The surface this nanobody covered on the DUF7344 domain-containing protein of Halorussus marinus was largely helical, with adjoining loops, and mixed hydrophobic side chains with charges of both signs. The structures and binding effects described here all came from prediction rather than experiment.

Target sequence: MPEYALADERADDVSAAFELLSSARRRGVLYAADRGTETSVEALAERIATWLGDPDASTVALSLRHTHLPKLADAGVVEYDSERGTVELTDGVSDLEPYLASISDSDAGRTSGRRASELNA

Starting nanobody, numbered sequentially along the chain: EVQLVESGGGLVQPGGSLRLSCAASDYLYKFNEVGWYRQAPGKGREFVAAIIGGGSTEYADSVKGRFTISRDNSKNTVYLQMNSLRAEDTAVYYCAAARWTSGGYDYWGQGTQVTVSS

Here is the predicted structure of the unmutated complex.
């Protein structure tokens, strides 16, 4: 649906995007989830916890279910099936991509350990 | 179901240049690392270059100063500019990508052949 092409209301779009992206856990969902493929809340929580160095993936999962996934779904960026515990990105993520591309530069410091030797082993 | 498709390989004389492309089927922001590996006949796969989500780059010693990795987020594409090519650069070049916190490269392309020969 093209109604989420927000070219004409750029200031409101920017504010909404930054509010949506203000949480590392919400950004983690957008990094880890896919379009066209469902991902479980538990799998997302494990990956986000690992990324953030948080040893408690079940606490992350709880916050995803109760706070972050509903907010992303309300914004039209994910489809969240709370009964099945599954998440899928929508085409709505395209509106966030320019911001995510820029913000991910700042996030790279959290996972910046060089993995060349790991990939060659 | 991310797919990576390499292109730009070919036959080139020593001292020549090629530019490889790796087109991803999804946004590059999803990968904390995209890299190039190569495999010569009868040898193991070896690291060539990588670009990390923050834009930092790393190169194998054998290619430093000759190869440059870069990306274009708007085209979901990572490039490897290869200058001053040598016979020992002859290999199949693979693009590989690691998702955030994956512990290793999850996705590999099918490769593109680079042949450096007189």

At the outset, the binder's CDR1 lay along target residues L30 to R35 and the helix carrying V93, E97 and L100, while CDR3 reached target Y31, D107 and L119. Each variant was made from, and compared with, the best design so far, the incumbent. Mutations always refer to the binder.

Y29→F/I52→R greatly reduced predicted binding. In CDR1, Y29 had packed against target L30, Y31, E97 and L100 and hydrogen-bonded to the L30 backbone, whereas I52 in CDR2 had no steady contact. The variant could not be placed reliably. Phenylalanine lacks the hydroxyl for that bond, but the new arginine may also have contributed.

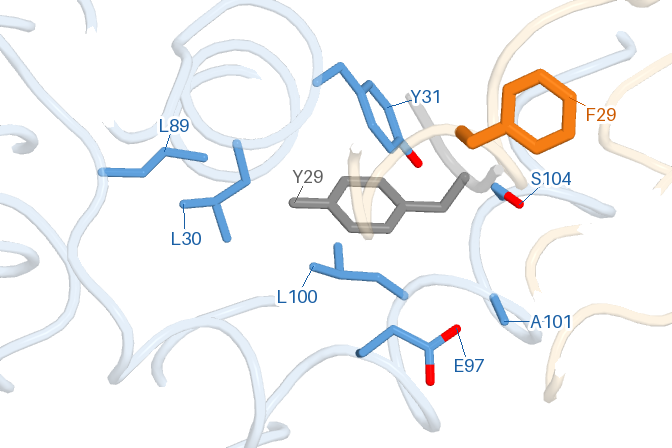
Y29→F overlaid on the earlier pose near target L30, Y31 and L100, with the old side chain gray, the new one orange and target residues blue. Throughout, dashed lines are the polar contacts of just the one model drawn; the text follows the consensus of the predictions, so the two can differ.

With G53→E/Y105→W, the modelled interface deteriorated sharply and no convincing pose remained. G53 in CDR2 had grazed target S104, D105 and A108, and Y105 in CDR3 had packed on target L119. An acid beside D105 or a bulkier ring against L119 could each have been responsible.

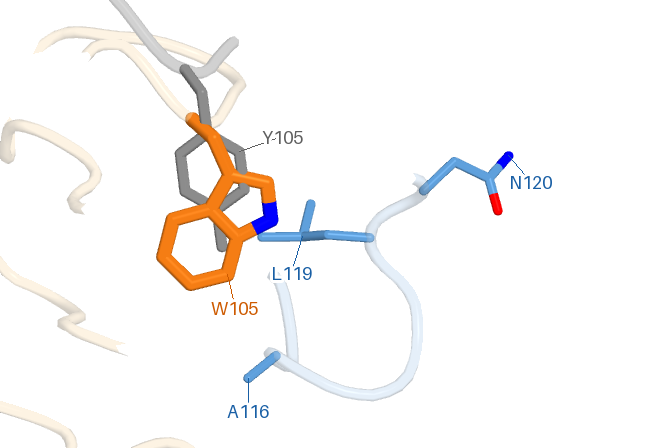
Y105→W beside target A116, L119 and N120.

G104→L was predicted to be neutral. This CDR3 glycine had only brushed target L119, and leucine found no lasting partner. Binder R99 lost its hydrogen bond to the target A33 backbone at no evident cost, and the starting design remained the incumbent.

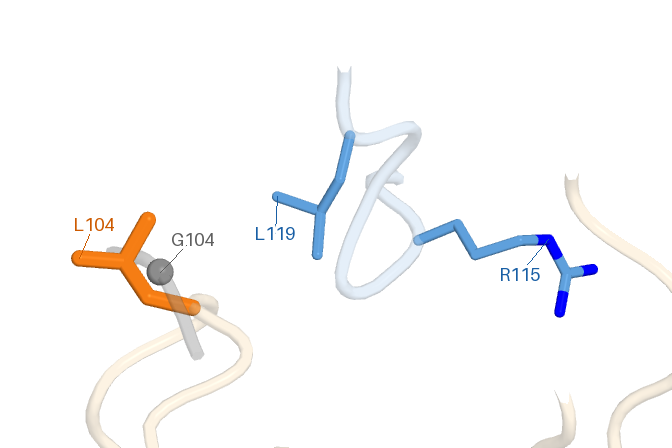
G104→L near target R115 and L119.

A98→M left predicted binding essentially unchanged and was not kept. Neither side chain at this CDR3 position touched the target consistently, so the extra hydrophobic bulk apparently had nothing to act on.

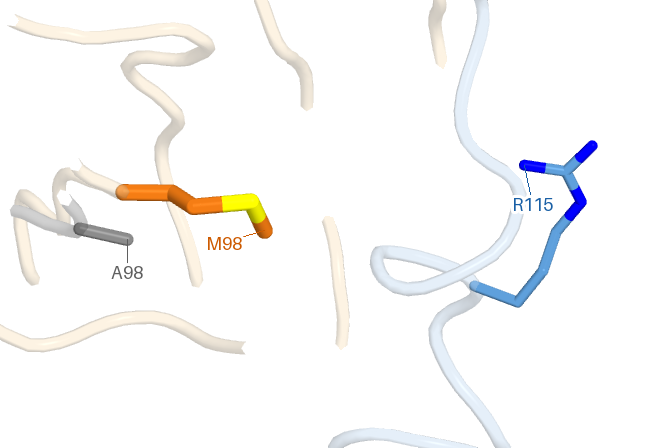
A98→M with target R115.

D26→G was predicted to be strongly deleterious. The CDR1 aspartate had formed a salt bridge with target R35, despite lying near the like charge of target D34. Glycine gave no dependable pose, plausibly because it removed the bridge and loosened the loop.

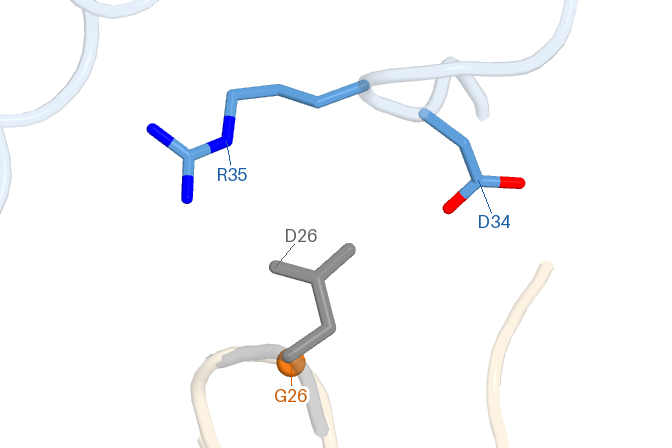
D26→G beside target D34 and R35.

Predicted binding was weaker with G53→V. The glycine's light contact with target S104, D105 and A108 gave way to an uncertain placement of the whole binder. This single mutation suggested little room for a branched side chain, or a backbone conformation that needed glycine.

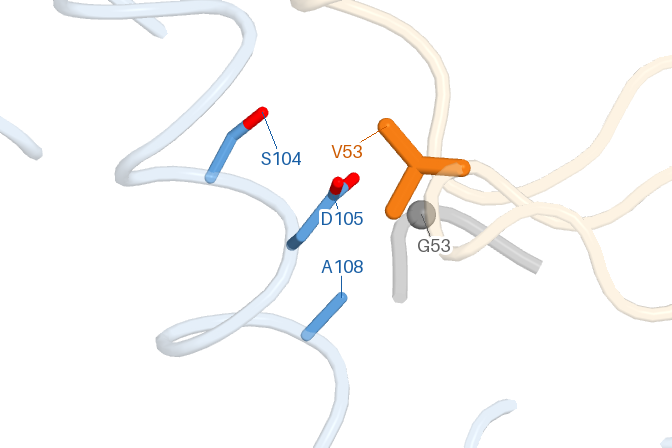
G53→V facing target S104, D105 and A108.

Y27→L/K30→E made predicted binding much weaker, leaving the binding mode unresolved. In CDR1, Y27 had packed on target R35, V93, S94 and E97, while K30 had formed a salt bridge with target D34 and a hydrogen bond to the A33 backbone. Reversing the charge probably brought repulsion from D34, although the lost aromatic ring could have mattered too.

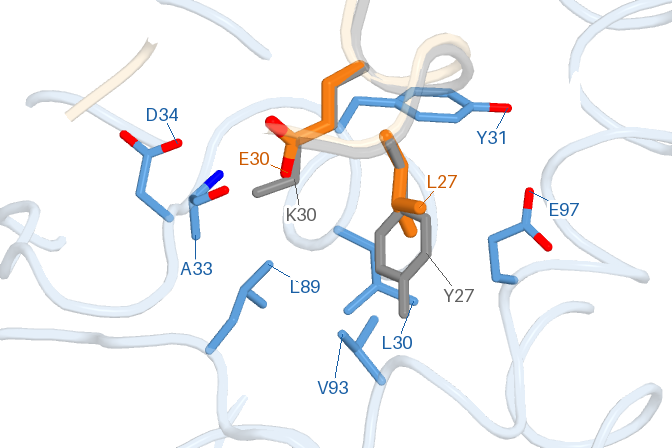
Y27→L/K30→E overlaid on the earlier pose, with target A33, D34, V93 and E97.

For Y27→T/E58→D, the modelled interface deteriorated severely, and no pose could be trusted. Threonine would be too short to span the surface from target R35 to E97 as tyrosine had. Since E58 in CDR2 had no steady contact in this incumbent, the tyrosine was the likelier loss, though it was not tested alone.

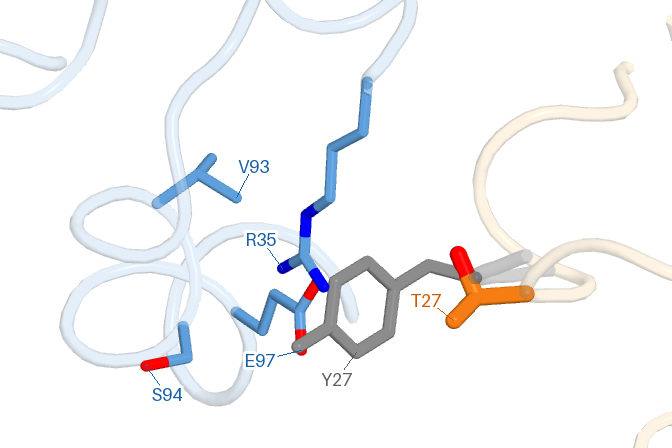
Y27→T against target R35, V93, S94 and E97.

D26→E/S102→N left predicted binding about where it was. The longer acid merely grazed target R35, and position 102 in CDR3 had no stable contact before or after. The pose shifted: binder R99 lost its hydrogen bonds to the backbone of target Y31, A32 and A33, while binder E33 gained one to the target A116 backbone. Gains and losses may have offset each other, and the incumbent stayed.

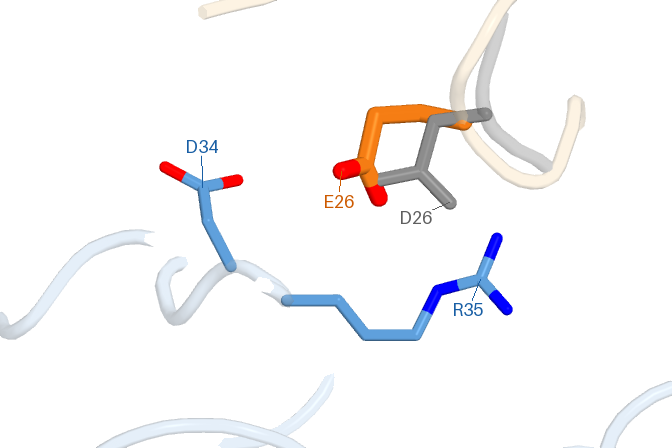
D26→E beside target D34 and R35.

Y29→R was predicted to be highly deleterious, with no well-defined complex emerging. The tyrosine had sat among target L30, Y31 and L100, a largely hydrophobic setting that probably suited a ring better than a flexible, charged side chain, even with target E97 nearby.

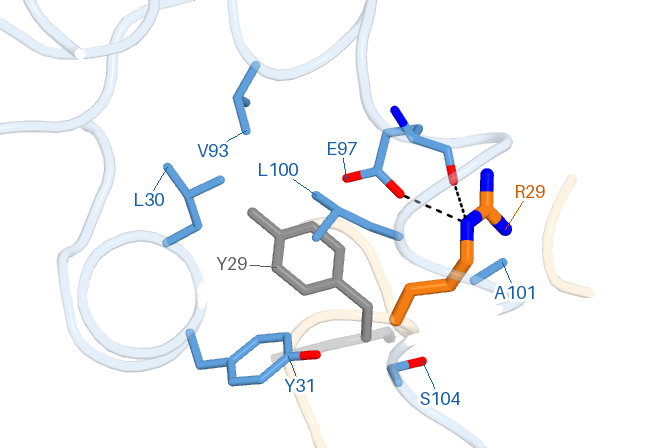
Y29→R among target L30, Y31, E97 and L100.

E33→D/W100→V improved predicted binding and became the incumbent. In CDR1, E33 had formed a salt bridge with target R115, whereas aspartate only brushed target L119. In CDR3, W100 had packed on target Y31, S104, D107 and A108; valine kept Y31 and D107 and added W51. The binder shifted, so that its D26 hydrogen-bonded to the target R35 backbone, its Y29 packed on target A101 and its N32 on target A108. Smaller side chains may have allowed a better seating, but neither mutation could be credited separately.

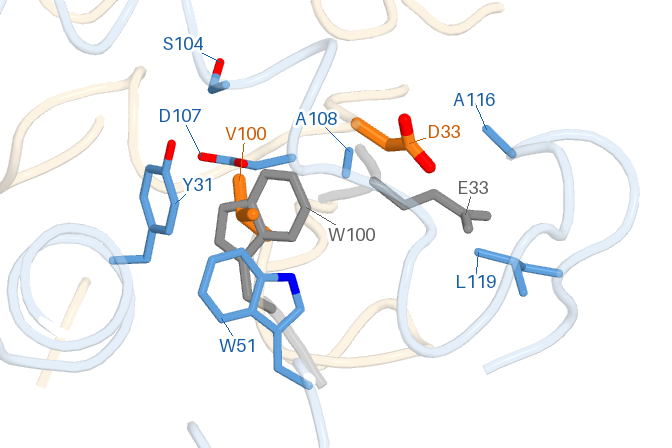
W100→V and E33→D with target Y31, W51, D107 and L119.

Predicted binding fell steeply with G54→F/Y105→S. G54 in CDR2 had lightly touched target D105, and phenylalanine packed on target S102, but serine gave up the packing of Y105 on target A116 and L119. Binder D26 and K30 also lost their salt bridges to target R35 and D34, and binder Y29 lost target A101. The new aromatic contact evidently did not make up for these losses.

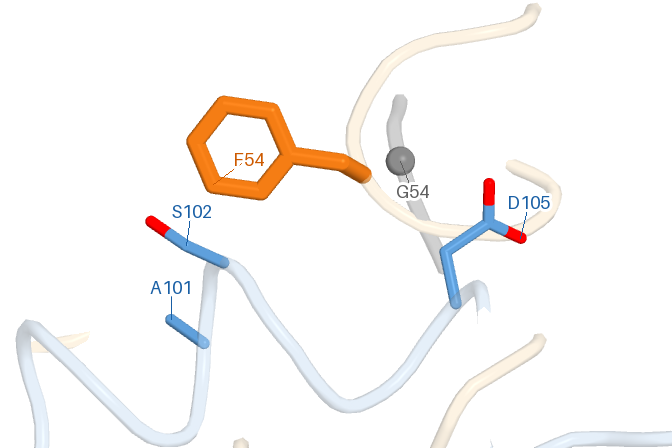
G54→F near target A101, S102 and D105.

Y29→F/E58→F was predicted to be very deleterious and yielded no credible pose. In this incumbent, Y29 still hydrogen-bonded to the target L30 backbone, and E58 now formed a salt bridge with target R115 and a hydrogen bond to S117. Both phenylalanines removed polar groups that had partners, so the hydroxyl's own importance remained unsettled.

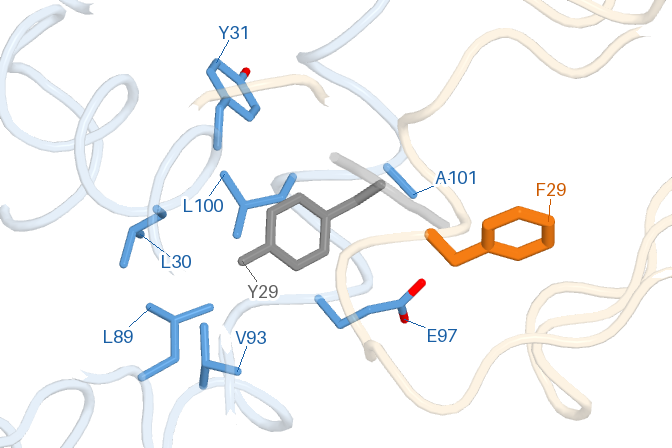
Y29→F overlaid on the earlier pose among target L30, Y31, V93 and L100.

With D26→E/R99→F, predicted binding was greatly reduced and the binder's position became uncertain. D26 had engaged both the side chain and backbone of target R35. R99 in CDR3 had formed a salt bridge with target D34 and hydrogen bonds to the Y31 and A32 backbone, which a phenyl ring cannot provide. Glutamate at 26 had been tolerated earlier, pointing to the arginine as the greater loss, although that was in a different background.

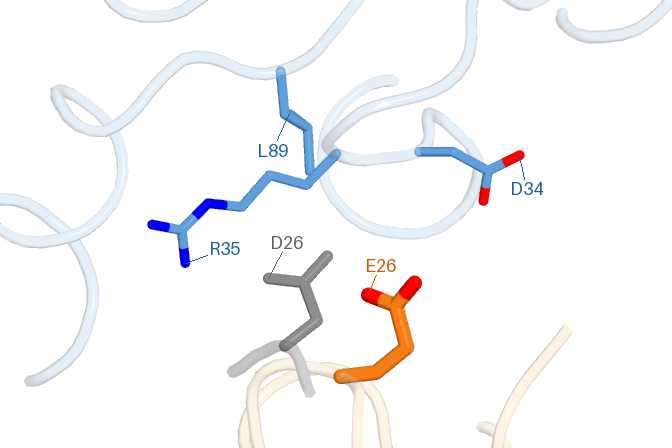
D26→E with target D34, R35 and L89.

The modelled interface improved with N32→A, which was carried forward into a new incumbent. This CDR1 asparagine had packed on target A108, and alanine only just reached it. Reduced contact did not itself explain the gain; perhaps the smaller residue avoided crowding or the burial of an unpaired amide.

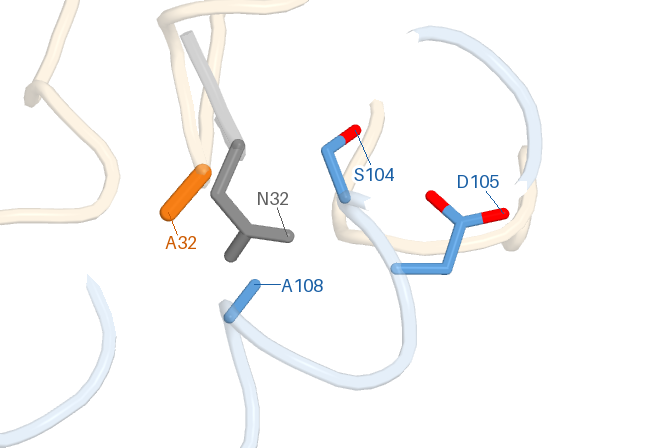
N32→A near target S104, D105 and A108.

G53→D made predicted binding far weaker. Glycine had skimmed target D105, whereas aspartate made only glancing contacts with target A108, G109, S112 and R114, without a salt bridge. Repulsion from D105 was possible, but the valine result suggested that simply adding a side chain was costly here.

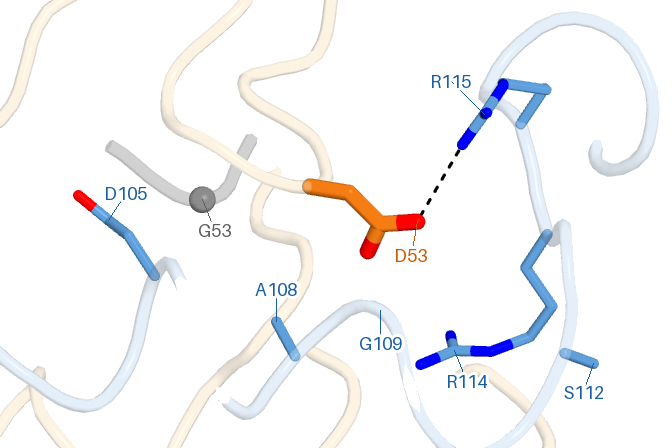
G53→D near target D105, A108, S112 and R114.

Under E58→D/S102→D, the modelled interface deteriorated badly and no reliable pose was found. E58 by now only grazed target R115 and S117, and binder S102 had no steady partner, so the contacts offered little explanation. Extra negative charge facing an acidic target was one possibility.

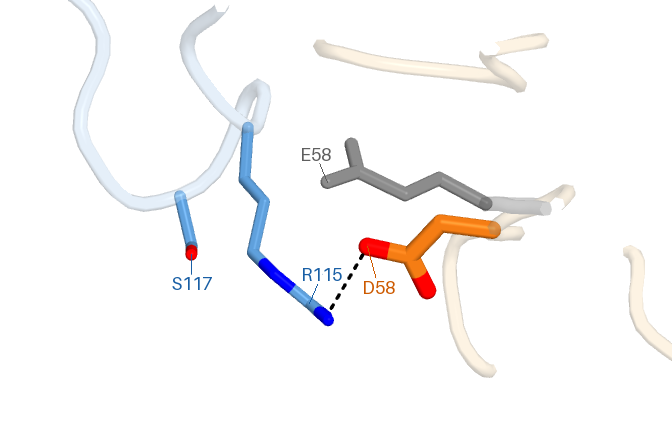
E58→D beside target R115 and S117.

G53→L reduced predicted binding by a wide margin. In place of the glycine's light touch on target D105, leucine brushed target A101 and S104. Binder K30 lost its packing on target Y31 and its salt bridge with D34, and binder E1 lost a backbone hydrogen bond to target T37. Bulk at 53 thus seemed to disturb contacts well beyond CDR2.

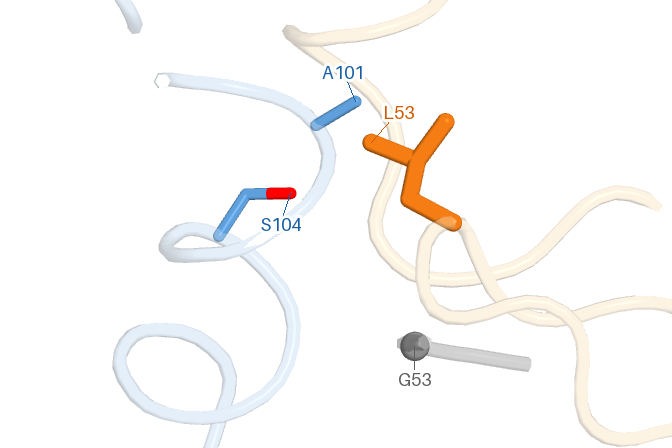
G53→L near target A101 and S104, with the old binder overlaid on the new pose.

The best design overall carried N32→A/E33→D/W100→V. Its predicted binding was far stronger than that of the starting nanobody, though its interface was modelled with only moderate confidence.

Final sequence: EVQLVESGGGLVQPGGSLRLSCAASDYLYKFADVGWYRQAPGKGREFVAAIIGGGSTEYADSVKGRFTISRDNSKNTVYLQMNSLRAEDTAVYYCAAARVTSGGYDYWGQGTQVTVSS

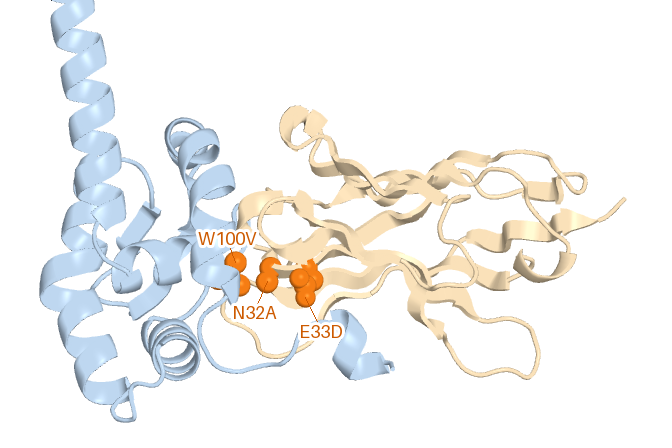
The whole final complex, with the target pale blue, the binder pale orange and side chains that differ from the start as orange spheres.

On this target, the predictions favored a binder built around the stretch from L30 to R35. An acid at binder position 26 paired with target R35, while basic binder residues K30 and R99 met target D34 and the neighboring backbone. Tyrosines suited binder positions 27 and 29, the first lying across target R35, V93 and E97, the second packing among target L30, Y31 and L100 and bonding to the backbone. Binder V100 and T101 covered target Y31 and W51, and framework residues Y37 and F47 met target A116 and S117. Much of the support for individual positions came from paired mutations and remained tentative.

Smaller residues were favored at binder position 32 and, as a pair, at 33 and 100. Glycine was preferred at 53, where acidic and hydrophobic replacements alike fared worse. The predictions argued against removing the charged partners of target D34 and R35, replacing the CDR1 tyrosines or, less certainly, altering binder E58 and Y105, and they gave no reward for hydrophobic bulk at binder positions 98 and 104.